Engineer: The target is a family 2 glycosyltransferase from Eubacteriales, possibly just one domain: MSISLCMIVKNEEENLTRCLNSVKDLVSEIILVDTGSTDRTVSIARDFGASFFSYRWNDSFSDARNYALSKAAGSWILVMDADEELEPEDRSALIALAREEDGASEVFCGKTLCYSGDRADCCNLLVTMNVRLIRNGKGYRYVGRVHEQLSGPEGPPRMTASGIRFYHYGYLSSQIEKKRSTGAISP

Our starting minibinder is: EYYFLGYIYYQNSNGIEIIVLSERDDKGKVHVKMIIKKDGKSFEFEFELTEEEFDKFYEELKRRLLQ

Folding the sequences together gives this model.
């Protein structure tokens, strides 16, 4: 059993260390596809020993993600974004999914927990389900240029829900204020 | 035969909860169940969308809930 982390990144110097720390002991390799970083993102990736690849952005998240998948050598592919963090208490459960011997399931979704609002009153919560663990070598790939979705070799994949939790940090008001235009976002 | 497309759970400080459950059938239709709860009352909506309509609905709803 081996897990390859696959990630596309651009300008995530403030988030990448937290993300990679949450999974570095679970994965056998870290594959990062950079689509145009100009900050410390690349140097942070190298400090973690990631296999780093430059990718010329062509307005397709699917194409960039598929490029990352194509580099994976592990039996399973873990997909995360750089502004996400695996819940530490769920690490063992993730490993267990990748070890199941009678596994008819080849694609697992996890919960993505998005908190919004000021940190002092962090009272808005959005939870979504996202593809997280994909069996490598079975022909799974992403389709769609804007809202990428996983597709199998024979059509829509069978996806198995899991309770594995990932925190998403891109929606906290303090981080939103750093990236917003004048007056575009209010708490 | 169905497969899971998306799930939203949302709650805010004003006591609003929104739940969206969706599954695609093998004919390409997306079956959506949307539940809105406020002040102990619950409103439930069921409808069908094409995949393209669902993609717009899902992304727009996420964007609006995160504002």
């Amino acid at each position: 059993m081996s897990i390859s982390l696959c990630m596309i990144v651009k300008n995530e110097e403030e988030n990448l260390t937290r993300c990679l720390n949450s999974v570095k002991d679970l994965v056998s390799e870290i594959i990062l596809v950079d689509t145009g970083s100009t900050d410390r993102t690349v140097s942070i990736a190298r400090d973690f020993g990631a296999s780093f690849f430059s990718y010329r952005w062509n307005d397709s998240f699917s194409d960039a993600r598929n490029y990352a998948l194509s580099k994976a050598a592990g039996s399973w592919i873990l997909v995360m974004d750089a502004d996400e963090e695996l819940e530490p208490e769920d690490r063992s459960a993730l490993i267990a999914l990748a070890r199941e011997e009678d596994g008819a399931s080849e694609v697992f979704c996890g919960k993505t927990l998005c908190y919004s609002g000021d940190r002092a009153d962090c009272c808005n919560l959005l939870v979504t389900m996202n593809v997280r663990l994909i069996r490598n070598g079975k022909g799974y790939r992403y389709v769609g240029r804007v809202h990428e979705q996983l597709s199998g070799p024979e059509g829509p994949p069978r996806m198995t829900a899991s309770g594995i939790r990932f925190y998403h940090y891109g929606y906290l008001s303090s981080q939103i204020e750093k990236k917003r235009s004048t007056g575009a976002i209010s708490p | 035969e169905y497969y899971f497309l998306g799930y939203i759970y949302y709650q805010n400080s004003n006591g609003i909860e929104i739940i969206v459950l969706s599954e695609r059938d093998d004919k390409g239709k997306v079956h959506v169940k949307m539940i809105i709860k406020k002040d102990g009352k619950s409103f439930e909506f069921e409808f069908e969308l094409t995949e393209e309509e669902f993609d717009k609905f899902y992304e727009e709803l996420k964007r609006r809930l995160l504002q």

Where does it sit?

Analyst: Its first strand pairs with the target strand around L125 to M129, and its helix reaches target H147. Residues numbered above 100 are the target's; the rest are the binder's. Every structure and outcome here is a computed prediction, not a measurement.

Engineer: Estimate whether Y7→W + Y10→N + E59→P + K62→R improves, impairs or maintains binding.

Analyst: Likely impairs, severely. No reliable binding arrangement emerges. Proline may disrupt the helix where E59 meets H147, and asparagine may cover L126 less well than Y10, but neither change is tested alone.

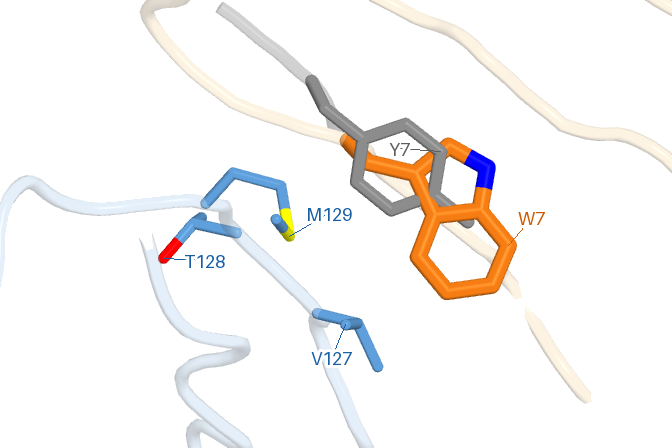
Y7→W beside target V127, T128 and M129, with the old side chain gray, the new one orange and the target blue. Only one of the repeated predictions is pictured each time, with dashes for its possible hydrogen bonds; the text goes by what most predictions agree on, which may be fewer bonds.

Engineer: Verdict on Q11→R + S22→A?

Analyst: Predicted beneficial, so this becomes the working design. R11 keeps the backbone hydrogen bond to L125 and now also rests against that leucine, as its long side chain allows. K62 gains contact with T128, and L65 with L126. Position 22 makes no lasting contact, so arginine is the likelier contributor.

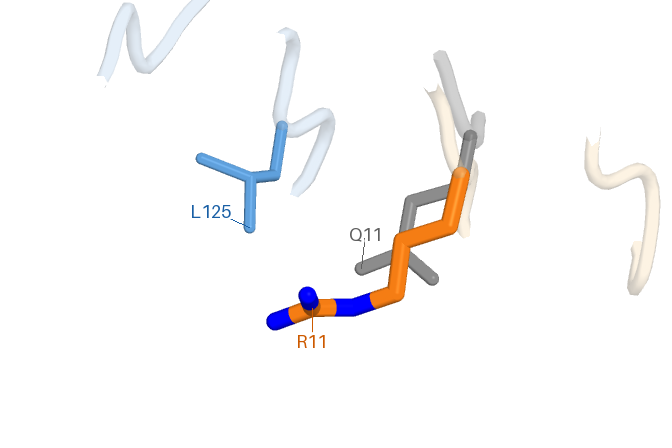
Q11→R beside target L125.

Engineer: Will Y7→W + S13→A + E44→V + D55→H let the binder engage more strongly?

Analyst: No, less strongly, by prediction. W7 adds V127 contact and a backbone bond to M129, and A13 bonds through its backbone to N124. However, position 55 trades H147 for Q149, and L65 loses L126. Position 44 lies outside the interface. These contacts reveal no clear culprit.

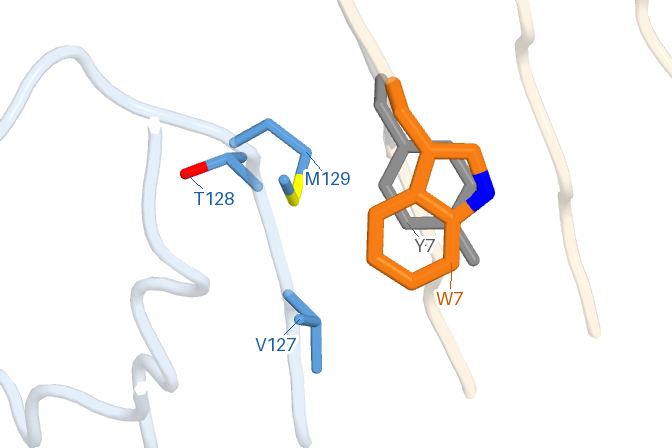
Y7→W beside target V127, T128 and M129.

Engineer: Does L5→Y + Y7→W + I8→L cost us any binding?

Analyst: No, it gains predicted binding and becomes the working design. The larger W7 ring spans V127 and M129, and its backbone bonds to M129. L8 settles against L126, which isoleucine only grazes, while position 5 stays peripheral. A closer fit between the strands may outweigh the lost contacts of D55 with H147 and L65 with L126.

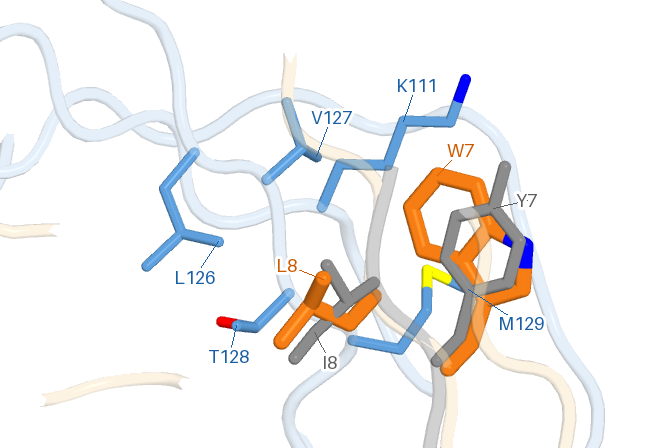
Y7→W + I8→L beside target K111 and L126 to M129.

Engineer: Compared with the working design, does W7→M + S42→E + D55→N + L66→K improve binding?

Analyst: No, predicted binding is on a par, so the working design stays. M7 keeps both the backbone bond and packing with M129, suggesting that methionine can stand in here. K66 still touches L126, N55 only brushes Q149 where D55 bonds to it, and position 42 remains uninvolved.

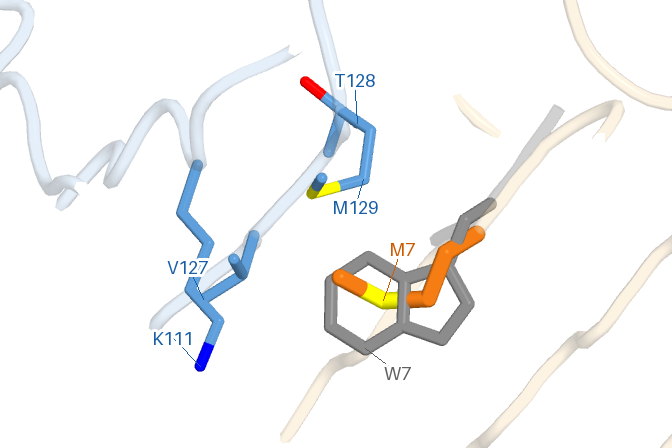
W7→M beside target K111, V127, T128 and M129.

Engineer: Does E1→R + N12→V + L65→I help or hurt?

Analyst: It hurts badly in the prediction. E1's salt bridge to R158 disappears, and the new positive charge may repel that arginine. V12 loosens contact with N124. I65 reaches L126, but K62 loses it, and R24 loses P156.

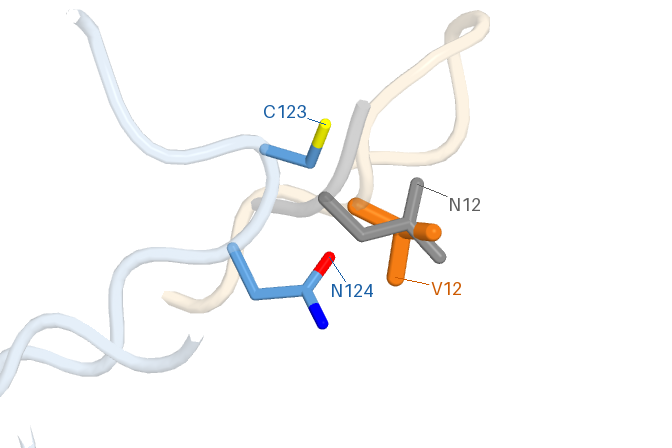
N12→V beside target C123 and N124.

Engineer: What is your estimate for F4→Y + Y9→F + N12→F?

Analyst: Likely impairs binding greatly. F4 nestles among C109, M129 and M159; tyrosine bonds to M129's backbone but loses C109, so a hydroxyl may suit this nonpolar patch poorly. F9 retains the V127 contacts, while F12 withdraws from N124 and R11 loses its L125 packing. The blame may be shared.

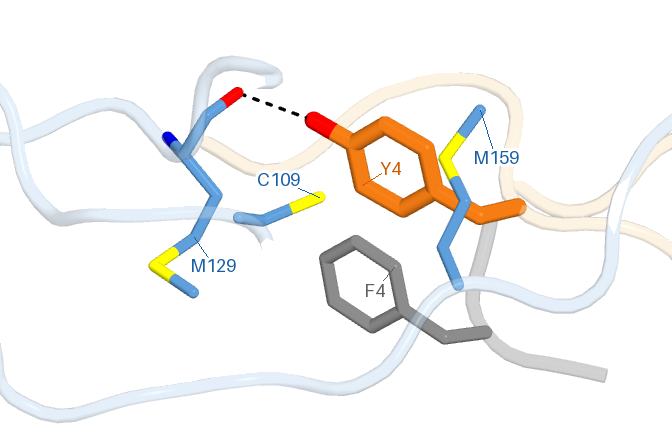
F4→Y beside target C109, M129 and M159.

Engineer: Verdict on Y3→H + I35→T + D55→N + L66→Q?

Analyst: Beneficial, as modelled, and all four join the working design. H3 stays against R158 and adds a hydrogen bond, which an uncharged histidine can accept from arginine. That is a plausible source of the gain, since N55 and Q66 preserve existing contacts with Q149 and L126, and position 35 has no stable target partner.

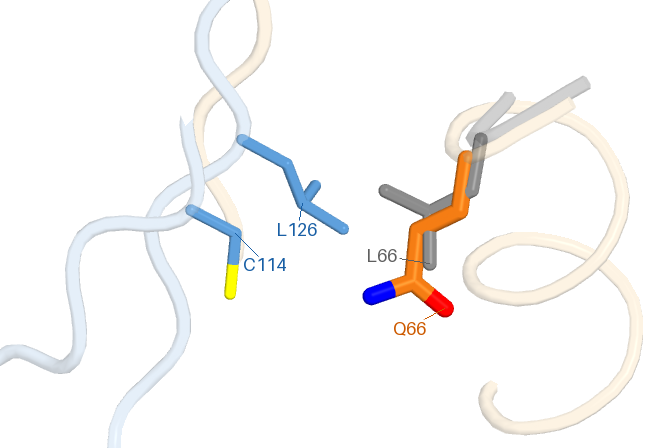
L66→Q beside target C114 and L126.

Engineer: Will W7→L + R11→M + E59→A + Q66→N engage the target more strongly?

Analyst: No, weaker binding is expected. L7 holds M129 but lacks tryptophan's reach to K111 and V127. M11 keeps the strand pairing but loses arginine's L125 packing and its hydrogen bond to A184's backbone. A59 and N66 retain their partners, which points toward the strand changes.

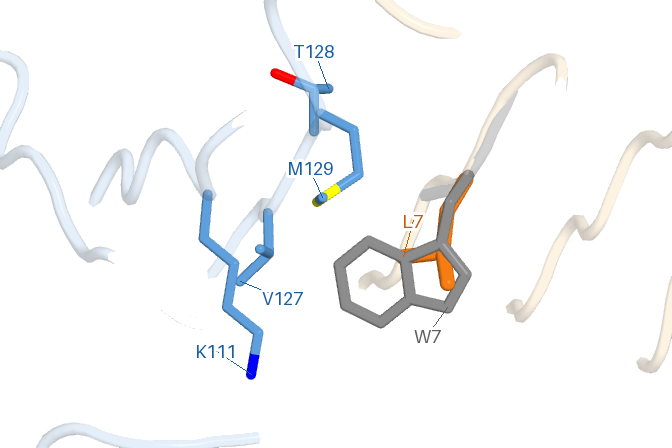
W7→L beside target K111, V127, T128 and M129.

Engineer: Does N12→D + N14→K cost us anything?

Analyst: No cost; predicted binding holds. D12 sits closer against N124, and position 14 remains free of the target. With no clear gain, neither is carried forward.

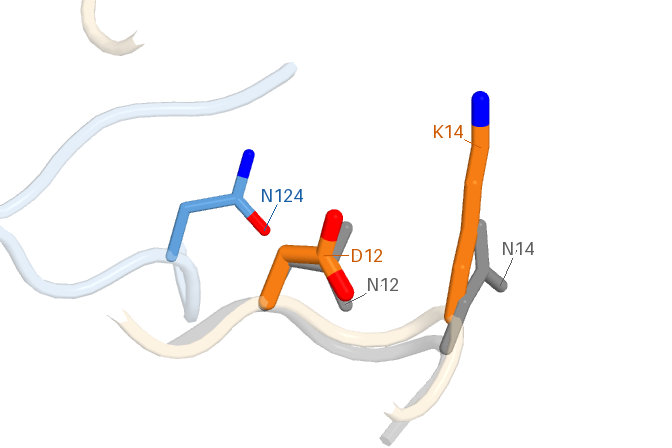
N12→D + N14→K shown with target N124.

Engineer: Against the working design, does N55→Y + E59→A improve binding?

Analyst: No, computed binding declines sharply. Y55 lies against H147 and bonds to its backbone, but gives up the Q149 bond, while the short A59 scarcely reaches H147. The original polar pair seems to fit this region better.

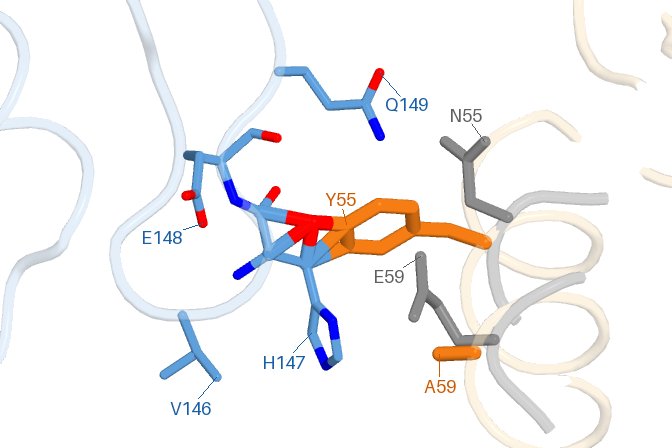
N55→Y + E59→A beside target V146 to Q149.

Engineer: Does Y9→H + R11→A + N55→D help or hurt?

Analyst: It is predicted to hurt greatly. The backbone bonds between the strands survive, but H9 loses packing with V127, and A11 loses both L125 packing and the A184 bond. D55 still bonds to Q149. Strand pairing apparently needs support from substantial side chains.

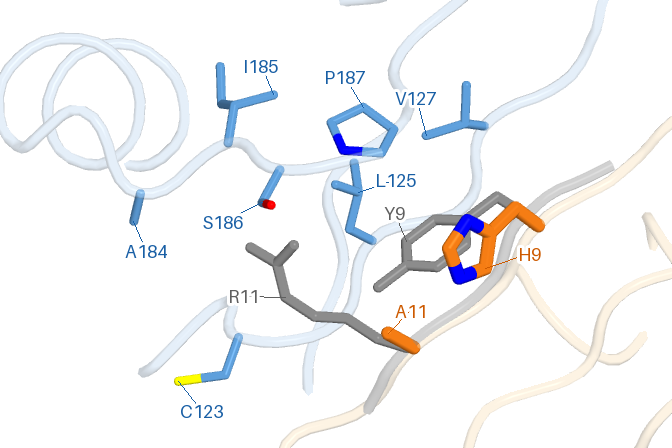
Y9→H + R11→A beside target L125, V127 and A184.

Engineer: Estimate the effect of Y10→F + R11→Q.

Analyst: Likely impairs binding. F10 keeps L126 and adds N124, though S13 loses its bond to N124. Q11 retains only the backbone bond to L125, probably because glutamine is too short to replace arginine's other contacts.

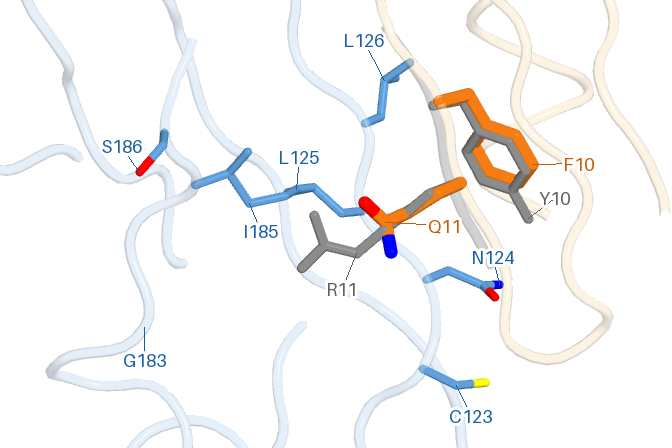
Y10→F + R11→Q beside target N124, L125 and L126.

Engineer: Verdict on N12→Q + Y58→N?

Analyst: Predicted detrimental. Position 12 grazes N124 either way, and N58 loses only faint contacts with T128 and M129, so the interface explains little. Y58 might instead support the binder's own fold.

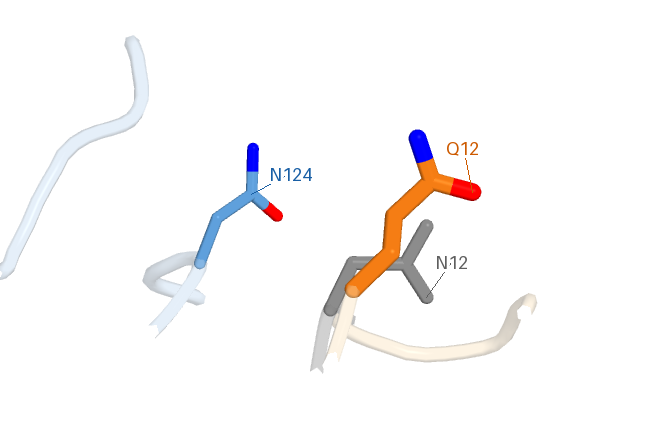
N12→Q beside target N124.

Engineer: Will L8→F + R11→P + K62→E strengthen engagement?

Analyst: No, predicted binding is far weaker, with no trustworthy placement of the binder. Proline lacks a backbone NH, so it probably disrupts pairing with L125. F8 could also crowd L126, and E62 reverses the charge beside T128.

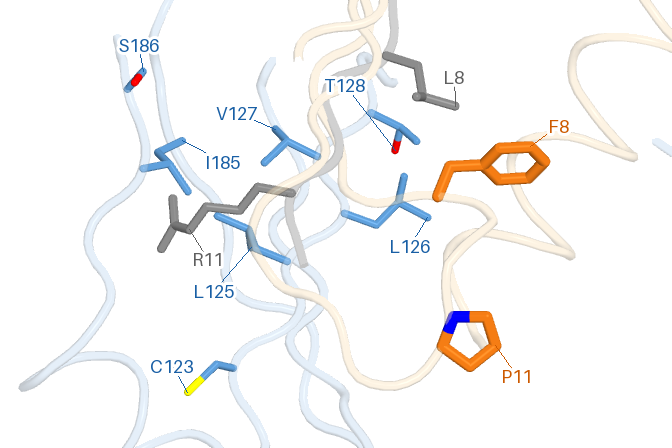
L8→F + R11→P laid onto the earlier design's pose, beside target L125 to T128.

Engineer: Does R11→G + Y58→Q cost us binding?

Analyst: Yes, predicted binding drops. G11 keeps the L125 backbone bond but has no side chain for packing or reaching A184. Q58 loses tyrosine's faint contacts, Y10 leaves L126, and S13 loses its N124 bond. Glycine's flexibility may loosen this end of the strand.

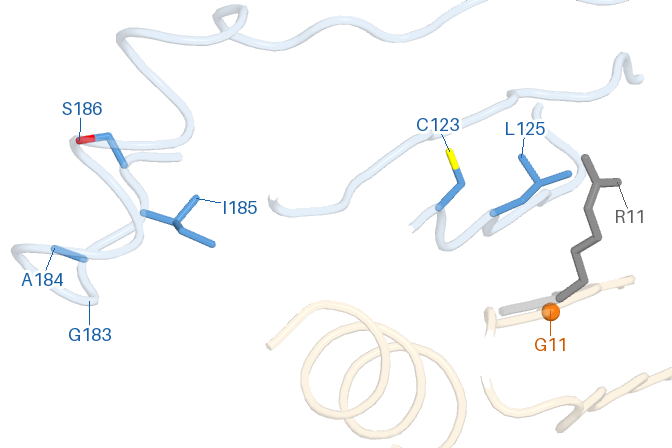
R11→G beside target C123, L125 and A184.

Engineer: Does E1→Y + Y10→W help or hurt?

Analyst: It hurts, as modelled. W10 covers L126 as tyrosine does, while the uncharged Y1 forfeits the R158 salt bridge, which seems the likelier cause.

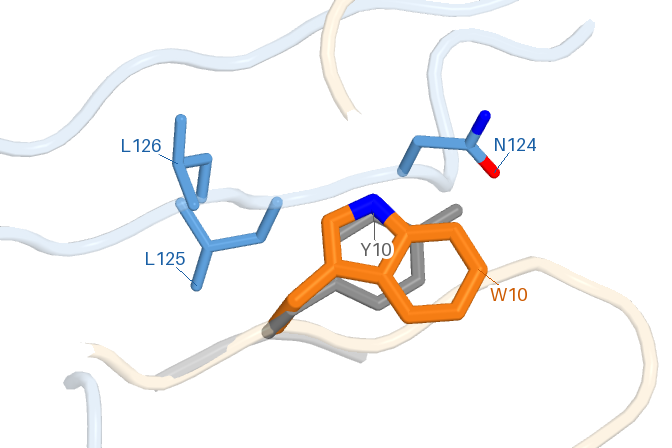
Y10→W beside target N124, L125 and L126.

Engineer: Which design comes out best?

Analyst: The working design from the eighth trial, predicted to bind far better than the start. It carries Y3→H + L5→Y + Y7→W + I8→L + Q11→R + S22→A + I35→T + D55→N + L66→Q, and reads: EYHFYGWLYYRNSNGIEIIVLAERDDKGKVHVKMTIKKDGKSFEFEFELTEEEFNKFYEELKRRLQQ

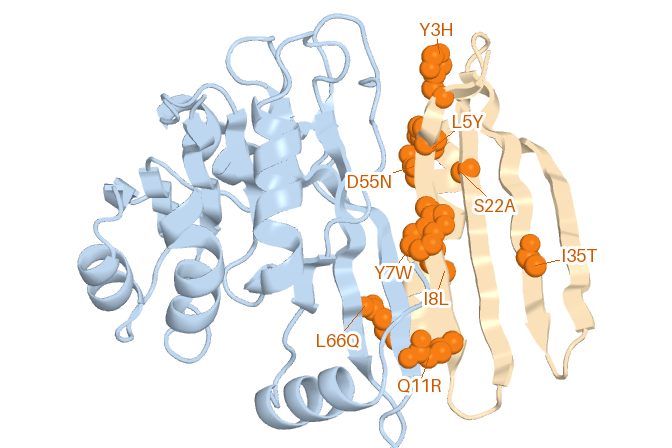
The final complex, with the target pale blue, the binder pale orange and side chains that differ from the start as orange spheres.

Engineer: What does this target want from a binder?

Analyst: Every trial combines changes, so individual preferences are inferred. The predictions favor a strand bonded through its backbone to target L125, V127 and M129, with side chains covering the surrounding nonpolar surface. That means F4 against C109, M129 and M159, W7 across V127 and M129, Y9 on V127, and L8 and Y10 on L126. Methionine also appears tolerable at 7.

At the strand's ends, they favor an acid at 1 and a hydrogen-bonding ring at 3 for target R158, and arginine at 11 to reach both L125 and A184. On the helix, they favor a small polar residue at 55 for Q149, E59 against H147, and K62 against T128. Positions 12 and 66 tolerate some variation.

They disfavor proline in the strand or helix, replacing R11 or Y9, losing the acid at 1, putting a ring at 55, and exchanging Y58 for a smaller polar residue.